The target is small ribosomal subunit protein bS20 from the FCB group.

Target sequence: MPKLSSSKKRLRQAGKAAERNKPVRTRFRSTLKQVRSAGSKEEALGLLSEANAVIDRTARKGVIHVRTAARYKSRLAKHVAAMS

Starting nanobody, numbered sequentially rather than by an antibody scheme: QVQLVESGGGVVQTGDSLMLSCTVSGHNISDSAAGWFRQTPRKQREFVAAISALGLGTIYGNSVKGRFTVSRDNAKNMVYLRMNSLKPEDTAVYFCAVSRPGLGISINPERYAYWGQGTQVTVSS

In silico complex, binder last:
């Protein structure tokens, strides 16, 4: 069983990880929003390559699972294909 | 204090090429979309080109597609517009614009927070 000092260390390490991941999550969420809220299909298509790169980088940093990344890329492509 | 300074404008002949540069100071553009707009005295500001923060996405106005190329160098904090096969209709003041961080490319000038003072491009017949 972990001792009190081990529990305190784990809490501090979790706090540091959350701070490091916050900008990565923000960029990830912003990128999804950029594609989904694009004003036209042309703007959305122009963003897909960059969005895919951001999604993949987010997975490489361990912020999301690789299967989650694949799902988001597929959903974004379908979203843009369905735009008028 | 954020400043954008366009350079590379001038007087050229129909069919010539020209390269515009936009130097940005006081703001790191690596998380920002960038765009080029142009204006003649008779018309509202016309969208020319935009490029996403990582440079992987671009869009162009219909009148310049296939002739103009927007690019960026985030390490130098610069944005570029290469203009080929110039026509008299391309005569305008060209403005560089940059978004706040985290925004995507847009044809709408209201989506860009920072603007340069412009550089004149004049294309003679």
């Amino acid at each position: 069983m972990p001792k009190l000092s081990s529990s305190k260390k784990r809490l501090r390490q979790a706090g540091k990880a959350a701070e490091r991941n916050k900008p990565v999550r923000t960029r990830f969420r912003s990128t999804l929003k950029q594609v989904r809220s694009a004003g036209s299909k042309e703007e959305a298509l122009g963003l897909l390559s960059e969005a895919n790169a951001v999604i993949d980088r987010t997975a490489r940093k361990g912020v999301i699972h690789v299967r989650t990344a694949a799902r988001y890329k597929s959903r974004l492509a379908k979203h843009v294909a369905a735009m008028s | 204090q954020v400043q954008l300074v366009e350079s590379g404008g001038g007087v050229v002949q129909t069919g010539d090429s020209l390269m515009l540069s936009c130097t940005v100071s006081g703001h790191n553009i690596s998380d920002s979309a960038a765009g080029w707009f142009r204006q003649t005295p008779r018309k509202q500001r016309e969208f020319v080109a935009a490029i996403s923060a990582l440079g992987l996405g671009t869009i162009y106005g219909n009148s310049v597609k296939g002739r103009f190329t927007v690019s960026r160098d985030n390490a130098k904090n610069m944005v570029y517009l290469r203009m080929n096969s110039l026509k008299p209709e391309d005569t305008a003041v060209y403005f560089c614009a940059v978004s706040r961080p985290g925004l995507g490319i847009s044809i709408n000038p209201e989506r860009y927070a920072y603007w340069g003072q412009g550089t004149q491009v004049t294309v003679s017949s």

Every structure and binding outcome here is a computed prediction, not a measurement.

S52R and A53H, placed together in CDR2 of the starting design, shift predicted binding very unfavorably. The binder's Ser52 side chain and Ala53 backbone originally hydrogen-bond to target Glu50, whereas the variant has no reliable pose. Either larger residue could be crowding that glutamate.

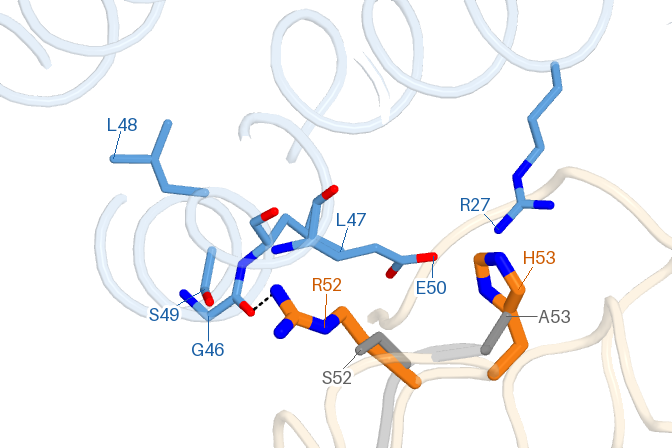
S52R and A53H near target Leu47 and Glu50, with old side chains gray, new ones orange and target residues blue. Here and below, any dashes link polar atoms that lie close in one sampled model; only those that persist from model to model count as bonds in the text.

For the L54Y and I59Q variant, predicted binding strength shrinks sharply. In the incumbent, still the starting design, CDR2's Leu54 rests on target Glu50 and bonds to it through the backbone, while Ile59 lies against target Glu42 and Glu43. The variant cannot be placed confidently, and the two mutations' effects are inseparable.

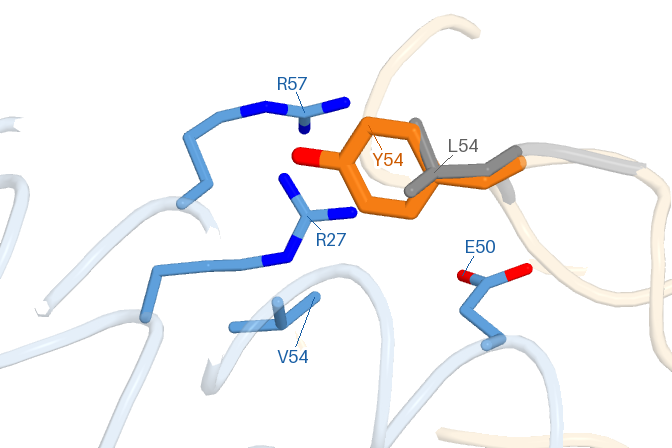
L54Y overlaid on the earlier pose, near target Arg27, Glu50 and Val54.

With I105Y and I107F in CDR3, modelled binding rises. Tyr105 keeps the isoleucine's contacts with target Gly46 and Leu47, reaches Glu43 and adds a hydrogen bond to Leu47's backbone. Phe107 retains the backbone bond to target Glu43 and now packs against it and Glu42. The rings probably cover this helical surface more fully, and both carry forward.

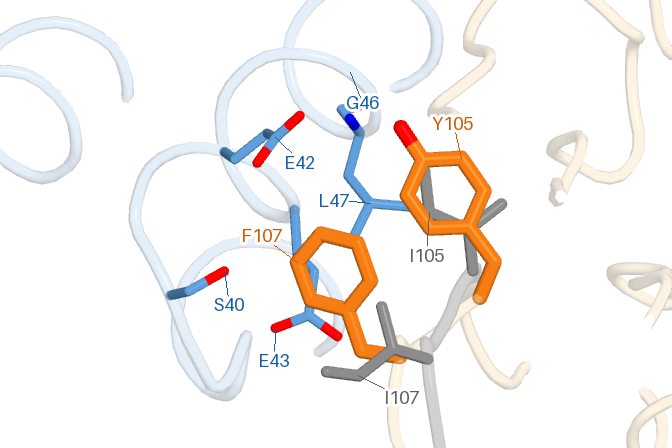
I105Y and I107F beside target Glu42, Glu43, Gly46 and Leu47.

L56Y is predicted to make the binder more potent than the incumbent. Like the leucine, CDR2's Tyr56 packs on target Glu50 and bonds to it through the backbone, but it also covers target Ser49 and Ala53. A broad ring seems to suit these small neighbors, and the mutation is kept.

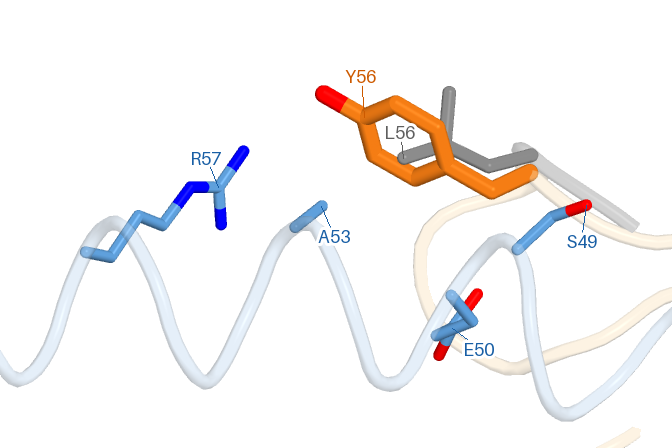
L56Y beside target Ser49, Glu50 and Ala53.

G57R against the incumbent gives a large predicted advantage to the incumbent. CDR2's Gly57 only grazes target Gly46 and Glu50, and the arginine variant finds no dependable pose. Despite the nearby negative charge, the loop may need glycine's small size or backbone freedom.

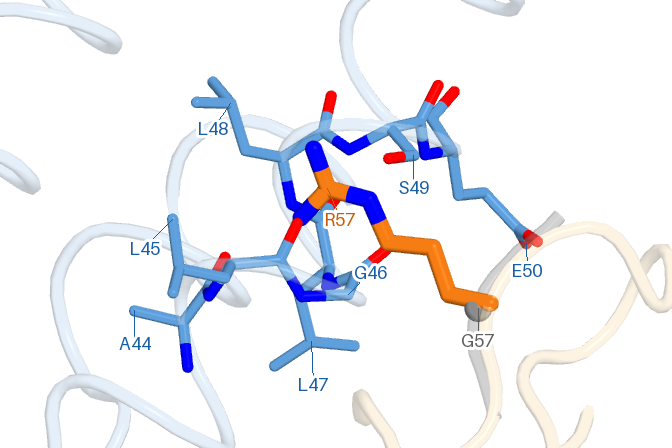
G57R overlaid on the earlier pose, near target Gly46 and Glu50.

G55V with G102E is expected to weaken binding greatly. Both glycines make backbone hydrogen bonds, CDR2's Gly55 to target Glu50 and CDR3's Gly102 to target Gln34. No convincing complex emerges, perhaps because a side chain at either site obstructs such a close approach.

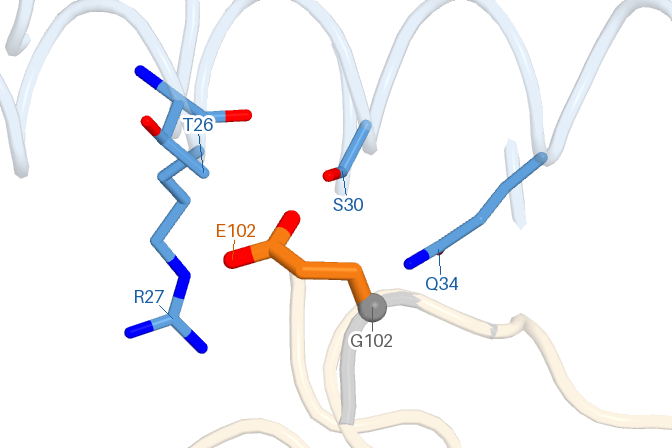
G102E overlaid on the earlier pose, near target Ser30 and Gln34.

S52R alone shifts predicted binding strongly for the worse. The incumbent's Ser52 hydrogen-bonds to and nestles against target Glu50, while arginine leaves the pose uncertain. This mutation therefore does harm without A53H, suggesting that fit matters more here than opposite charge.

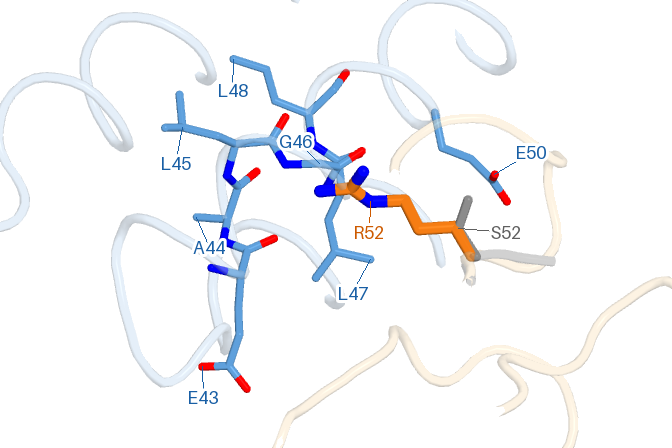
S52R overlaid on the earlier pose, near target Gly46, Leu47 and Glu50.

For the I59W and L103P variant, computed binding strength drops steeply. Trp59 trades packing on target Glu42 for Glu43, Gly46 and Leu47, and bonds to Glu43's backbone. In CDR3, Leu103 only brushes target Gln34, whereas Pro103 meets target Ser30. However, binder Tyr105 loses its Gly46 contact and its bond to Leu47, and binder Leu54 leaves target Arg27. The new contacts may come at the expense of more useful ones.

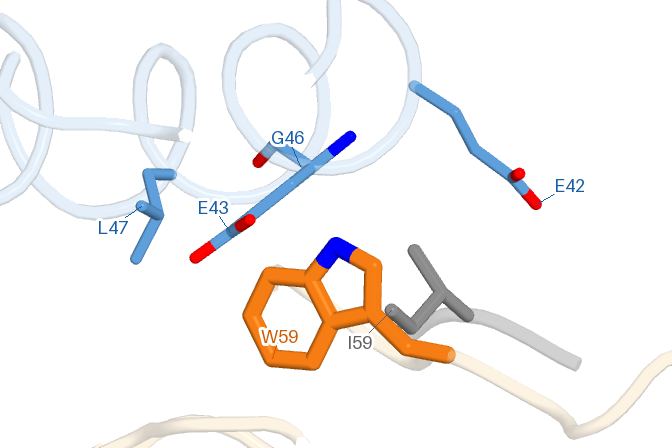
I59W beside target Glu42, Glu43, Gly46 and Leu47.

With S106K and F107Y in CDR3, predicted binding falls. Ser106's hydrogen bond to target Glu43 gives way to lysine packing there and bonding to the backbone of target Ser37. Tyr107 keeps its Glu43 contacts but exchanges packing on target Glu42 for a hydrogen bond. The new polar contacts apparently do not repay what is lost.

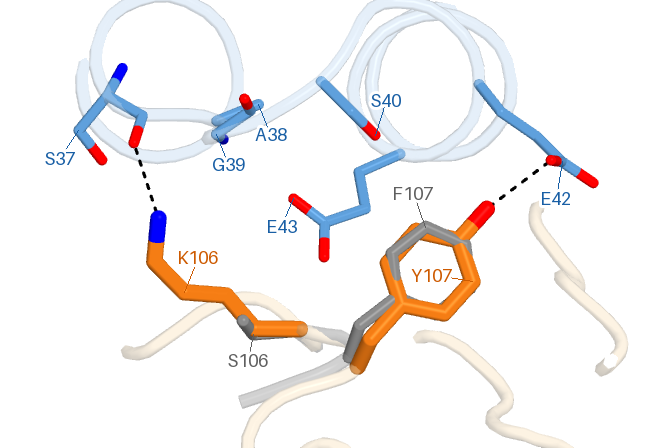
S106K and F107Y near target Ser37, Glu42 and Glu43.

D31N with S52K is predicted to leave the binder far less potent. The mutations remove CDR1 Asp31's salt bridge to target Arg27 and Ser52's hydroxyl beside target Glu50, and no credible pose remains. Lysine may be too long, as arginine seems to be, though it is not tested alone.

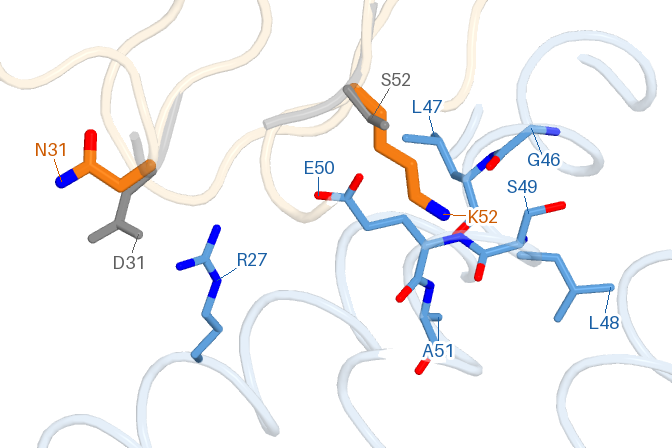
D31N and S52K overlaid on the earlier pose, near target Arg27 and Glu50.

S30Q plus S106M, compared with the incumbent, leaves the incumbent far ahead in predicted binding. CDR1's Gln30 preserves the serine's backbone bond to target Arg27. Met106, however, loses the hydrogen bond to target Glu43 and hardly reaches it, while binder Phe107 loses its hold on Glu42 and Glu43. Ser106 may help seat this stretch of CDR3.

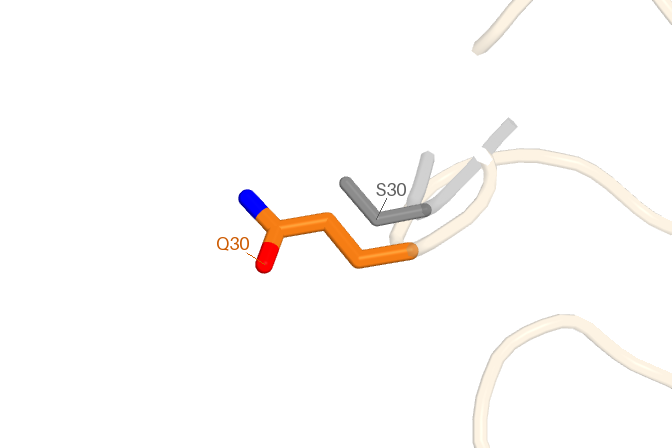
S30Q, with no target residue close enough to draw.

D31R with S52T is expected to improve binding. Thr52 keeps the hydrogen bond and packing at target Glu50 and adds contact with Leu47, plausibly through its extra methyl group. Arg31 replaces a salt bridge with a like charge near target Arg27. Binder Tyr56 also loses target Ser49, and Tyr105 its bond to Leu47. These mixed changes do not fully explain the gain, and neither mutation can be credited alone. Both enter the incumbent.

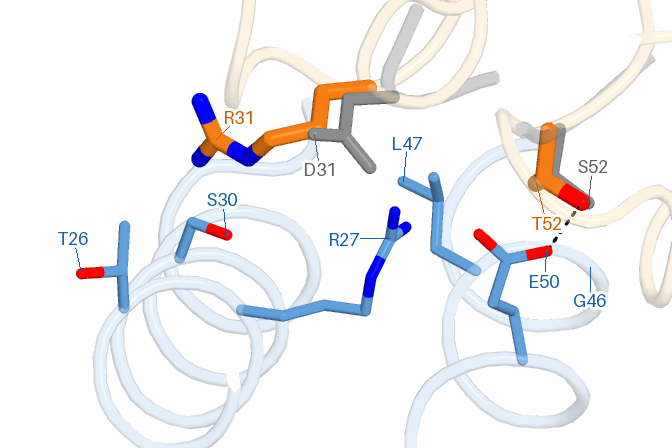
D31R and S52T near target Arg27, Leu47 and Glu50.

Y56D, placed in the new incumbent, moves predicted binding sharply downward. Tyr56 lies across target Glu50 and Ala53, but the aspartate variant has no trustworthy pose. It likely both strips away packing surface and brings a repelling charge to Glu50.

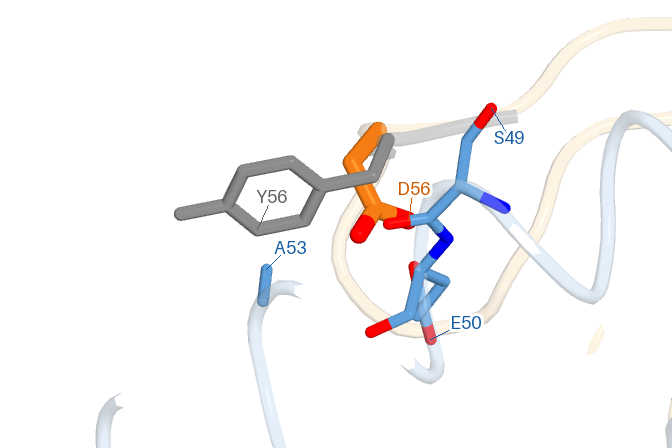
Y56D overlaid on the earlier pose, near target Ser49, Glu50 and Ala53.

For the T52Y variant, expected binding strength is greatly reduced. Thr52 fits against target Leu47 and Glu50, whereas tyrosine yields no settled complex. A hydroxyl alone appears insufficient: as with arginine and lysine, the side chain is probably too large.

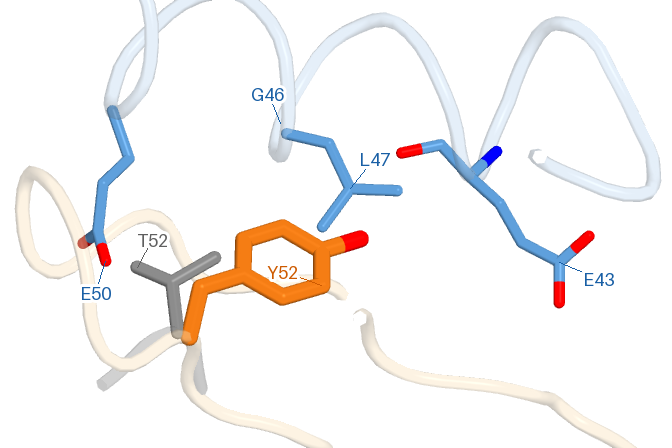
T52Y overlaid on the earlier pose, near target Gly46, Leu47 and Glu50.

With Y56F in place, modelled binding stays about level. Phe56 reproduces the backbone bond to target Glu50 and the packing on Glu50 and Ala53, suggesting that the ring matters more than its hydroxyl. The incumbent keeps tyrosine.

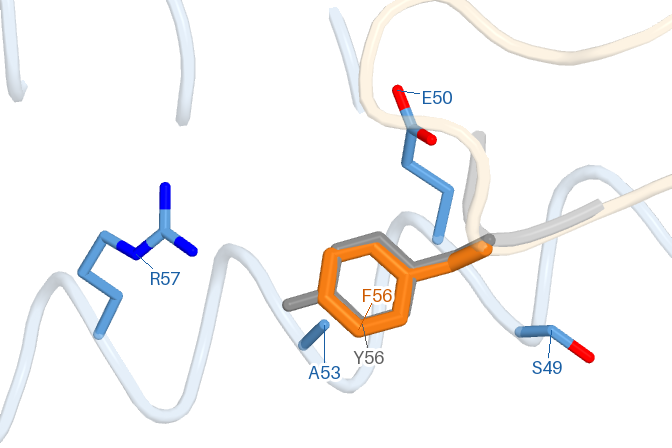
Y56F beside target Ser49, Glu50 and Ala53.

T52S with L54P makes the binder much less potent by prediction. The incumbent's Leu54 packs on target Arg27 and Glu50 and bonds to Glu50 through its backbone, but the variant's placement is unresolved. Since earlier incumbents accommodate Ser52, proline is the likelier cause, having no backbone NH to donate.

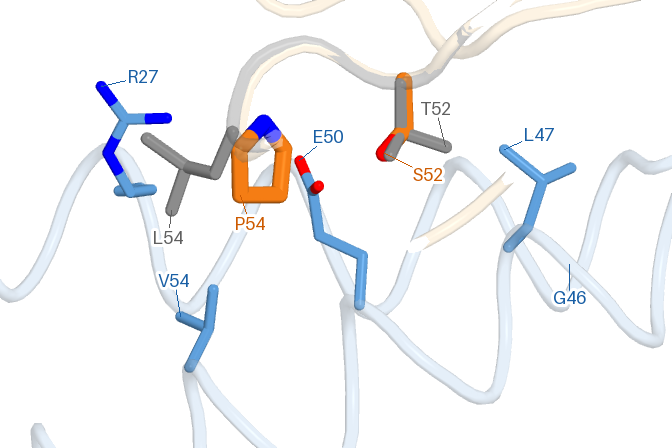
T52S and L54P overlaid on the earlier pose, near target Arg27, Leu47 and Glu50.

Y56H plus G102T versus the incumbent gives the incumbent a wide predicted lead. His56 keeps tyrosine's contacts and adds target Ser49. Thr102 loses glycine's backbone bond to target Gln34, and binder Leu54 comes off target Arg27. The lost contacts may explain the drop, though a cost from the more polar histidine cannot be excluded.

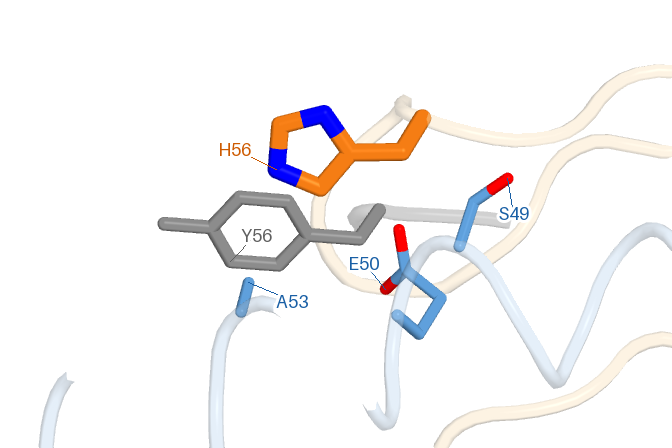
Y56H beside target Ser49, Glu50 and Ala53.

The best design overall carries D31R, S52T, L56Y, I105Y and I107F. It has a confidently modelled interface and is predicted to bind far better than the start.

Final sequence: QVQLVESGGGVVQTGDSLMLSCTVSGHNISRSAAGWFRQTPRKQREFVAAITALGYGTIYGNSVKGRFTVSRDNAKNMVYLRMNSLKPEDTAVYFCAVSRPGLGYSFNPERYAYWGQGTQVTVSS

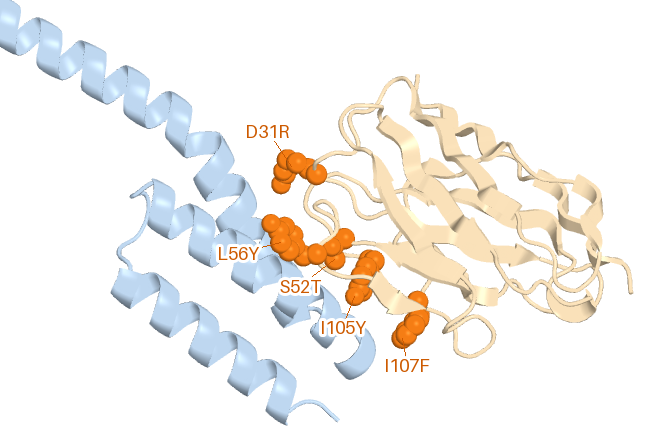
The final complex, with the target pale blue, the binder pale orange and the changed side chains as orange spheres.

Against this target, the predictions favor a CDR2 that closely surrounds target Glu50, with backbone hydrogen bonds from binder positions 53 to 56 and a small hydroxyl side chain at 52, threonine in the best design. They favor tyrosine or phenylalanine at 56, over target Glu50 and Ala53. In CDR3, they favor the aromatic pair Tyr105 and Phe107 along target Glu42, Glu43, Gly46 and Leu47, with Ser106 bonding to Glu43. Binder Ile59 and the framework Lys65 salt bridge to target Glu42 support that patch, while binder Ser30 and Leu54 meet target Arg27, and Gly102 meets target Gln34. The salt bridge from binder position 31 appears dispensable, at least alongside Thr52.

The predictions disfavor long or bulky residues at 52, aspartate at 56 and arginine at 57. Paired mutations also suggest, less firmly, keeping Gly55, Gly102, Ile59 and Ser106 and avoiding tyrosine or proline at 54. Although the target face is rich in glutamate, the modelled gains go with close packing and preserved backbone bonds, and simply placing positive charge beside those glutamates is not favored.